# Fitting a nanobody to a BrnT family toxin

How do you cover a greasy patch of protein when it is surrounded by charges of both signs? That is the problem posed by our target, a BrnT family toxin from Calothrix elsteri. Its strands and helices offer nonpolar side chains, but glutamates, arginines and a lysine share the site, and taking water away from those has a price.

Here is the target sequence: MKFDWDTNKAASNLSKHGVSFEEAQTVFDDSLYVDFYDPEHSVNEERYLIVGESKRGRLLIVSYTERGDSIRLISARELTRLEREIYEER

And here is the nanobody we start from: QVQLQESGGGLVQAGGSLRLSCAASGRTENLQEAAWFRQTPGKEREFVAAIYWDDSSTLYADSVKGRLTISRGNAKNTVSLQMNVLKPDDTAVYYCAAEFLIDGEYVVYWGQGTQVTVSS

The two are predicted to dock like this:
């Protein structure tokens, strides 16, 4: 699985949320991840959300789109306490 | 310190609609996020939809997308779930949950649940 991203968005995301896109991509290796289609942000392209545990042991929600055979990361942050119920209930 | 009360459940035929409501009372000044979950007997509770109080953005489980809509209700500190094109598989107890910032701590509260029954 190949990943790419806008470097300016990655820097902004790290500043805002404390999550690097290098960490965020590791969520895709979580065998227990939960995946969602994001219709609110799928106006010009199909956008998705993945919820799972990063290799650093944090529960993250990651926004992404599919680009050919690669995944483009858009944003990532830690789950809220209520959002953890989504992951734990699945 | 916070109580959540669901209402609006009941019996409806397949293809029908219901609107659930959840009202928060008590120390409700710092509501952060609200969600609906549902549970059938003998199964784990599953996520349905969430709404974030700061920007009203939403998140939906794949099983309900396009049929169920979460929104802020008309009354302060209320959340609604509009349920359209209901299927027998939507039969469950629906629970409201919400996260508040109280005394510097994020705390999740749960309602008692409201039964939705969809007959074929």
């Amino acid at each position: 699985m190949k990943f790419d991203w806008d470097t300016n968005k990655a820097a902004s995301n790290l500043s805002k949320h404390g999550v690097s896109f290098e960490e965020a991509q590791t969520v895709f290796d979580d065998s227990l991840y939960v995946d969602f289609y994001d219709p609110e942000h799928s106006v010009n392209e199909e956008r998705y959300l993945i919820v799972g545990e990063s290799k650093r042991g944090r529960l993250l929600i990651v926004s992404y789109t599919e680009r050919g055979d690669s995944i483009r990361l858009i944003s990532a942050r830690e789950l809220t306490r209520l959002e953890r119920e989504i992951y734990e209930e699945r | 310190q916070v109580q959540l009360q669901e209402s609006g459940g009941g019996l409806v035929q397949a293809g029908g609609s219901l609107r659930l409501s959840c009202a928060a009372s008590g120390r409700t000044e710092n509501l952060q996020e609200a969600a609906w979950f549902r549970q059938t007997p003998g199964k784990e509770r599953e996520f349905v939809a969430a709404i974030y109080w700061d920007d009203s953005s939403t998140l939906y489980a794949d099983s309900v997308k396009g049929r169920l809509t979460i929104s802020r209700g008309n009354a302060k500190n209320t959340v609604s779930l509009q349920m359209n094109v209901l299927k027998p598989d939507d039969t469950a107890v629906y629970y409201c949950a919400a996260e508040f910032l109280i005394d510097g701590e994020y705390v999740v509260y749960w309602g008692q649940g409201t039964q939705v029954t969809v007959s074929s």

All the structures and binding effects we discuss come from a model that predicts structures, and none from an experiment. Residues are numbered sequentially along each chain, not by an antibody scheme. In each round, a script makes one or more replacements in the baseline, the best design so far. At the outset, the model cannot place the nanobody on the toxin with confidence.

## Round 1: E33D

We begin in CDR1 with E33D, which comes out behind in the prediction. Aspartate keeps the negative charge and shortens its reach by one carbon. Neither version docks reliably, so we have no contacts to explain the loss, and we keep E33.

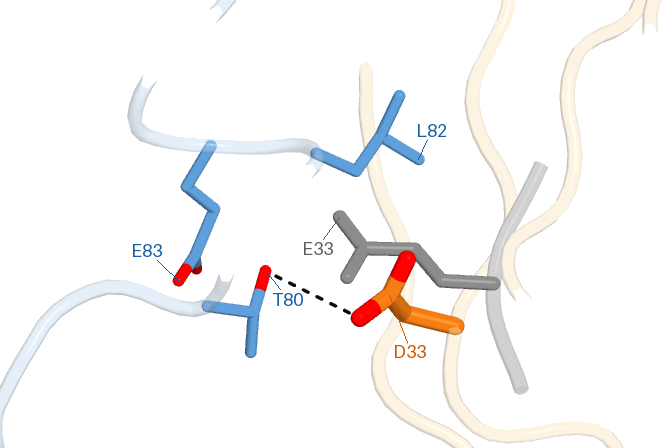
E33D with target T80, L82 and E83; the old side chain is gray, the new one orange and the target residues blue. Throughout, dashed lines are the polar contacts of just the one model drawn; the description keeps to bonds found in a majority of the models.

## Round 2: Y52D

Y52D, in CDR2, is predicted to bind worse. A broad aromatic ring gives way to a small acid that is costly to bury. Lost packing surface could be the reason, but both placements are too uncertain to tell. Y52 stays.

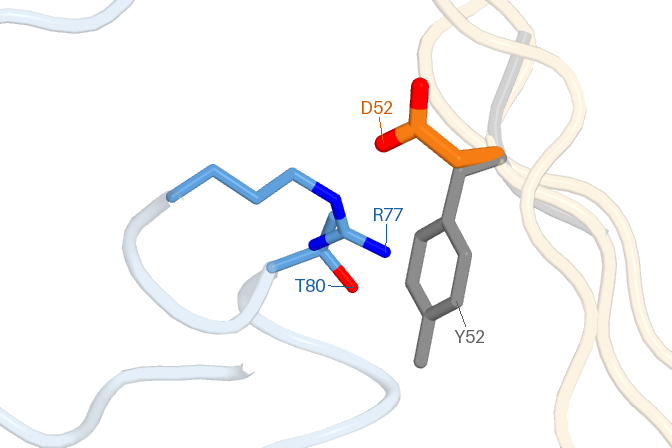
Y52D with target R77 and T80, the old binder laid onto the new pose.

## Round 3: A35M+E99Q

For A35M+E99Q, the predicted effect is negative. The first replacement adds bulk in CDR1, and the second removes a charge in CDR3. Without a trustworthy complex or a separate test of either, we cannot divide the blame. Both are dropped.

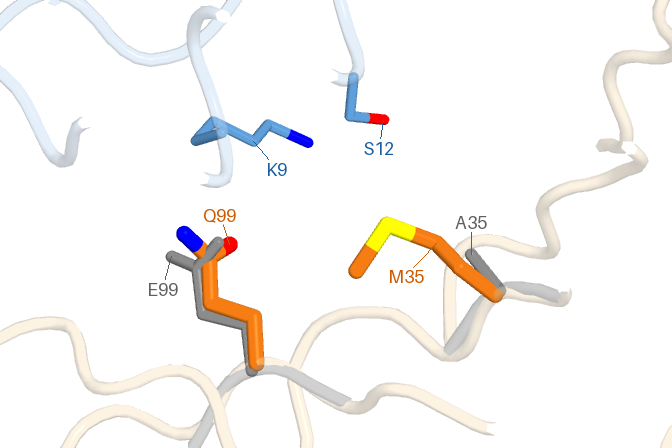
A35M+E99Q with target K9 and S12, the old binder laid onto the new pose.

## Round 4: L59F

Back in CDR2, L59F is predicted to destabilize the complex. Phenylalanine is nonpolar like leucine, but larger and flatter. Shape may therefore matter here, although neither design settles into a position that would let us check. The baseline keeps its leucine.

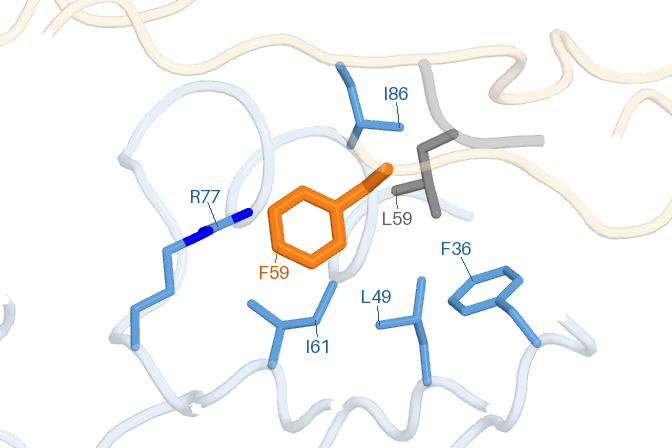
L59F with target F36, L49, I61, R77 and I86.

## Round 5: E33Y+T58S

The pair E33Y+T58S falls behind in the prediction. CDR1 trades an acid for an aromatic ring, while CDR2 loses a methyl group. Docking remains uncertain, which leaves the cause open, and neither replacement is kept.

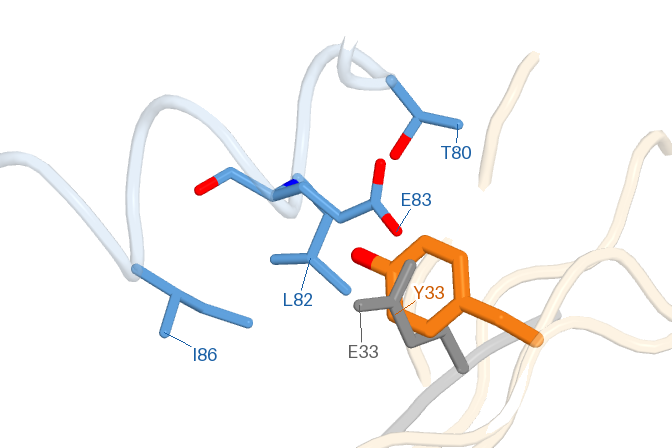
E33Y with target T80, L82, E83 and I86.

## Round 6: S57Y

With S57Y, the nanobody is predicted to bind worse. This CDR2 position still has a hydroxyl, now at the end of a large ring. That may be too much bulk, though we have no dependable contacts to show it. The starting design remains our baseline.

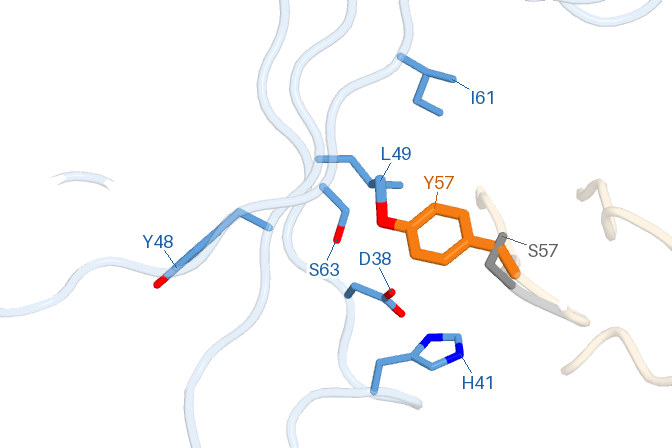
S57Y with target D38, H41, Y48, L49, I61 and S63, the old binder laid onto the new pose.

## Round 7: A34F

A34F, in CDR1, has a negative predicted effect. Putting a ring where there was only a methyl group might disturb the nanobody's own packing. That is a guess, since neither version has a well-defined place on the toxin. We keep A34.

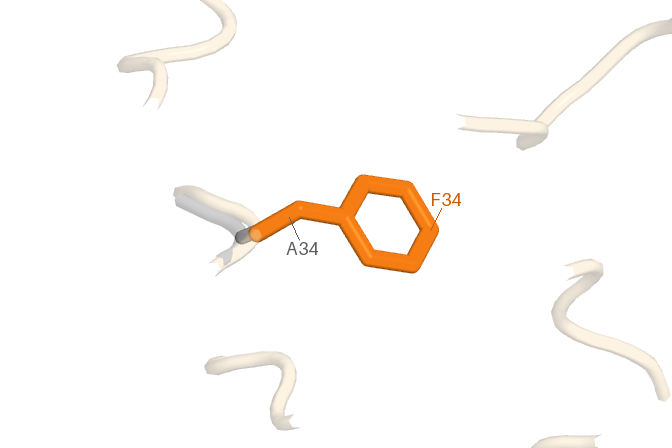
A34F, the old binder laid onto the new pose, with no target residue near enough to draw.

## Round 8: S57T

S57T is predicted to bind far better. With serine, the model has no convincing placement for the nanobody. With threonine it finds one, in which this CDR2 side chain rests against target L49.

Notice how small the chemical step is. Threonine keeps the hydroxyl and adds a methyl group, which can meet a nonpolar leucine, while its branching also restricts the backbone. Either could help seat the loop. Since tyrosine loses at the same position, a compact fit seems to count for more than added surface alone. S57T enters the baseline.

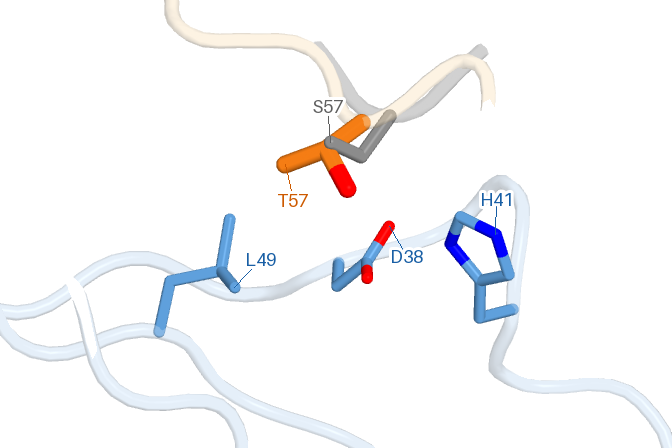
S57T with target D38, H41 and L49, the old binder laid onto the new pose.

## Round 9: E33D+D54E

E33D+D54E comes out ahead in the prediction. In the baseline, binder E33 hydrogen-bonds to target T80 and lies against T80, L82 and E83, so two acids sit close together. The shorter D33 keeps the hydrogen bond and the contacts with target T80 and L82. It no longer presses on target E83, although their charges remain near each other. In CDR2, position 54 forms a salt bridge with target K16 both before and after.

The rest of the interface adjusts. Binder framework residues F37 and F47 gain contact with target E85, and binder L59 with target E83, while binder E99 loses its packing against target T80.

Less crowding between acids is a plausible explanation. But remember that E33D alone loses on the starting design, and D54E has no separate test. The credit belongs to the pair, and both join T57 in the baseline.

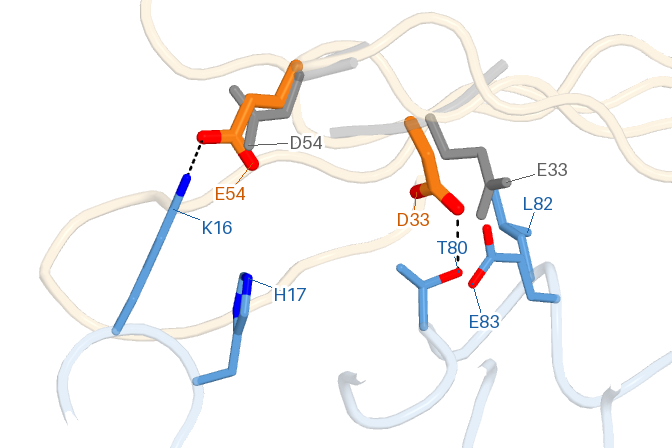
E33D+D54E with target K16, H17, T80, L82 and E83.

## Round 10: Y52E+T58V

Y52E+T58V, both in CDR2, is predicted to destabilize the complex severely. Binder Y52 lies against target R77 and T80, whereas glutamate only grazes those residues and target E83. Position 58 stays marginal, brushing target L49 as threonine and target E40 and L49 as valine. Elsewhere, binder D55 gains a salt bridge with target R77, and binder A97 loses its contact with target L82.

So a new salt bridge does not guarantee a gain. The missing ring is the likelier culprit, consistent with Y52D, although this round does not isolate it. We keep neither replacement.

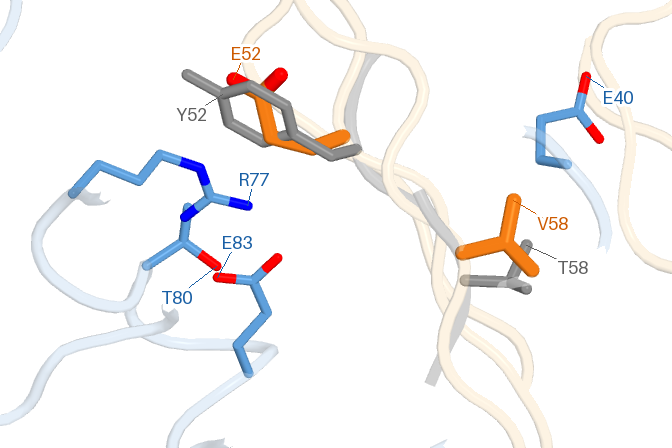
Y52E+T58V with target E40, R77, T80 and E83.

## Round 11: S56H

S56H comes out about level in the prediction. This CDR2 serine just skims target E40, and histidine makes similarly faint contact with target E40 and H41. The larger side chain apparently finds little to hold, and the baseline keeps S56.

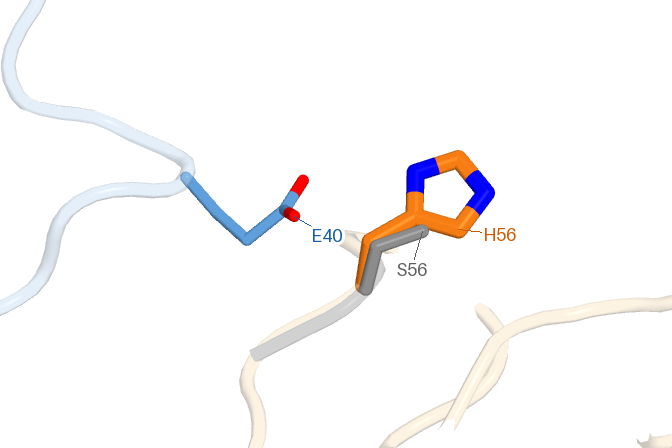
S56H with target E40.

## Round 12: I102R

For I102R, in CDR3, the predicted effect is roughly neutral. Going from a nonpolar side chain to a positive one is a big chemical change, but neither makes lasting contact with the toxin, which probably explains the indifference. I102 stays.

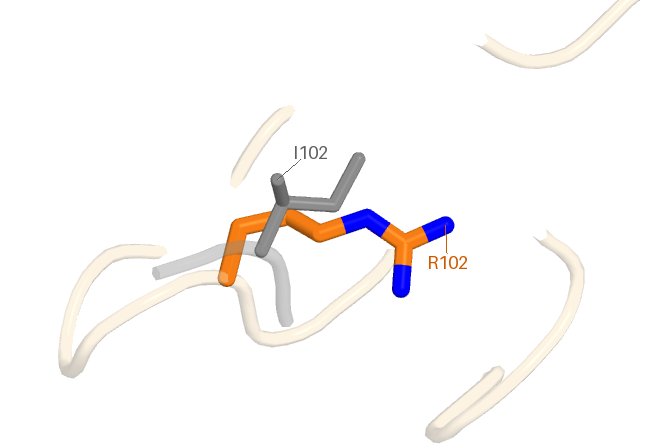
I102R, with no target residue near enough to draw.

## Round 13: L59N

L59N is predicted to bind far worse. The CDR2 leucine nestles against target F36 and I61 on the strands and target E83 on a helix. With asparagine, the model can no longer place the nanobody reliably.

The two side chains are similar in size, but an amide needs hydrogen-bond partners that phenylalanine and isoleucine side chains cannot readily supply. Together with L59F, this suggests that the position needs both nonpolar character and a suitable shape. We retain leucine.

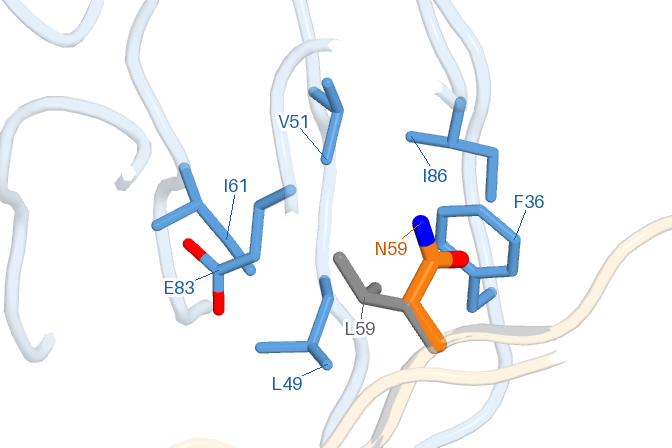
L59N with target F36, L49, V51, I61, E83 and I86, the variant laid onto the earlier design's pose.

## Round 14: D33R+L59I

D33R+L59I ends up far behind in the prediction. In the baseline, binder D33 hydrogen-bonds to target T80 and touches L82, while binder L59 meets target F36, I61 and E83. The variant has no dependable docking at all.

You might expect arginine to welcome the nearby target E83. However, it is much longer than aspartate, and isoleucine simultaneously moves the branch point at position 59. Either could spoil the fit, and both are discarded.

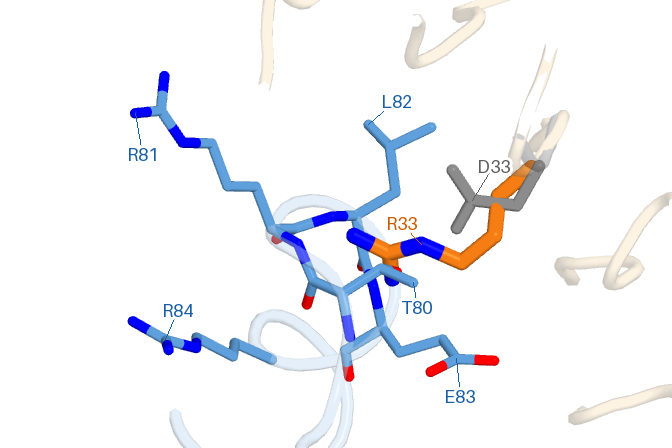
D33R with target T80, R81, L82, E83 and R84, the variant laid onto the earlier design's pose.

## Round 15: D55S+L59I

The predicted effect of D55S+L59I is strongly negative. Binder D55, in CDR2, has a backbone hydrogen bond with target H41, and binder L59 again starts against target F36, I61 and E83. After the replacements, the placement becomes uncertain.

Two large losses now share L59I, which makes isoleucine a suspect. It is not tested alone, though, and serine might alter the loop even where the contact involves the backbone. The baseline stands.

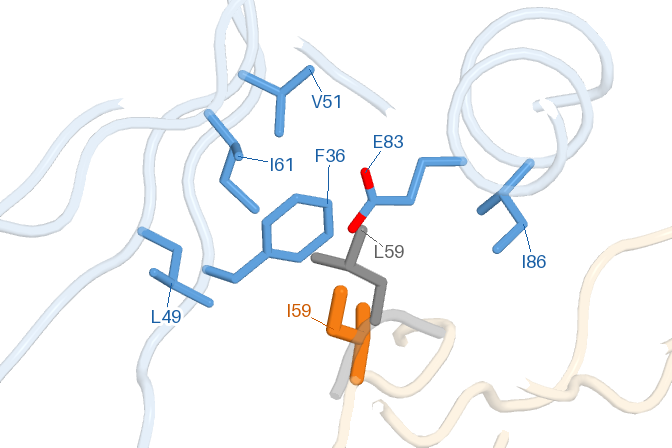
L59I with target F36, L49, V51, I61, E83 and I86.

## Round 16: A34V

A34V is predicted to bind about as well as the baseline. The CDR1 alanine has only a glancing contact with target L82, and valine has no consistent contact. This side chain seems to contribute little directly, and we keep alanine.

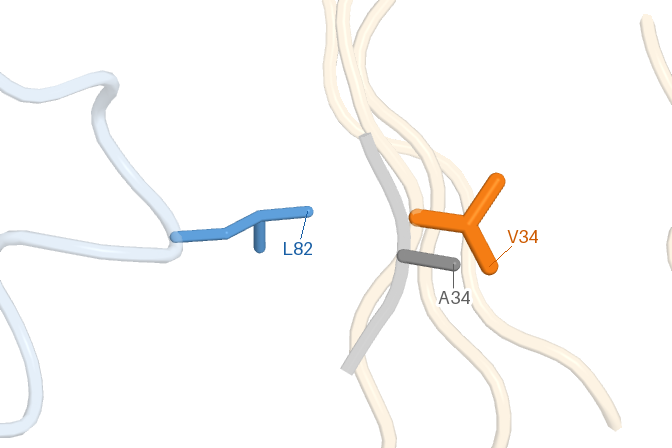
A34V with target L82.

## The design with E33D+D54E+S57T

The best design overall carries E33D+D54E+S57T. It is predicted to bind far better than the start, with moderate confidence in the modelled interface.

Its sequence is: QVQLQESGGGLVQAGGSLRLSCAASGRTENLQDAAWFRQTPGKEREFVAAIYWEDSTTLYADSVKGRLTISRGNAKNTVSLQMNVLKPDDTAVYYCAAEFLIDGEYVVYWGQGTQVTVSS

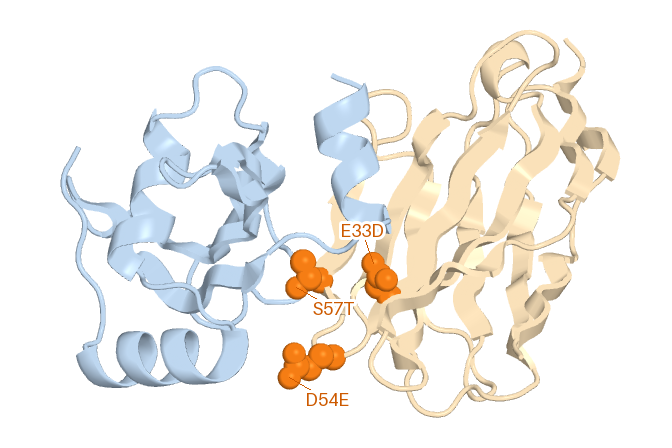
The whole complex, with the target pale blue, the binder pale orange and the side chains from E33D+D54E+S57T as orange spheres.

## What this target wants from a binder

On the target's strands, the predictions favor closely fitted side chains from CDR2. Threonine at binder position 57 meets target L49 and gives the clearest gain from a single replacement. Leucine at 59 covers target F36 and I61, and an aromatic ring at 52 lies against target R77 and the nearby loop residue T80.

On the helical side, the model surrounds target L82 with binder D33, A35, F37, A97, E99 and V108, while binder F47 meets target E85 and I86. Polar contacts complete the site. Binder D33 hydrogen-bonds to target T80, binder D55 to target H41, and binder E99 and Y106 to target R81. Binder E54 and D62 form salt bridges with target K16 and R90, respectively. A short acid at 33 and a longer one at 54 are favored as a pair, while the framework contacts remain untested by replacement.

The predictions argue against an acid at binder position 52, a bulky ring at 34 or 57, and a polar or differently shaped side chain at 59, although the evidence on isoleucine comes only from pairs. They show little to gain from S56H, I102R or A34V, where contact is faint or absent. Above all, they favor a compact threonine at 57 and an undisturbed leucine at 59.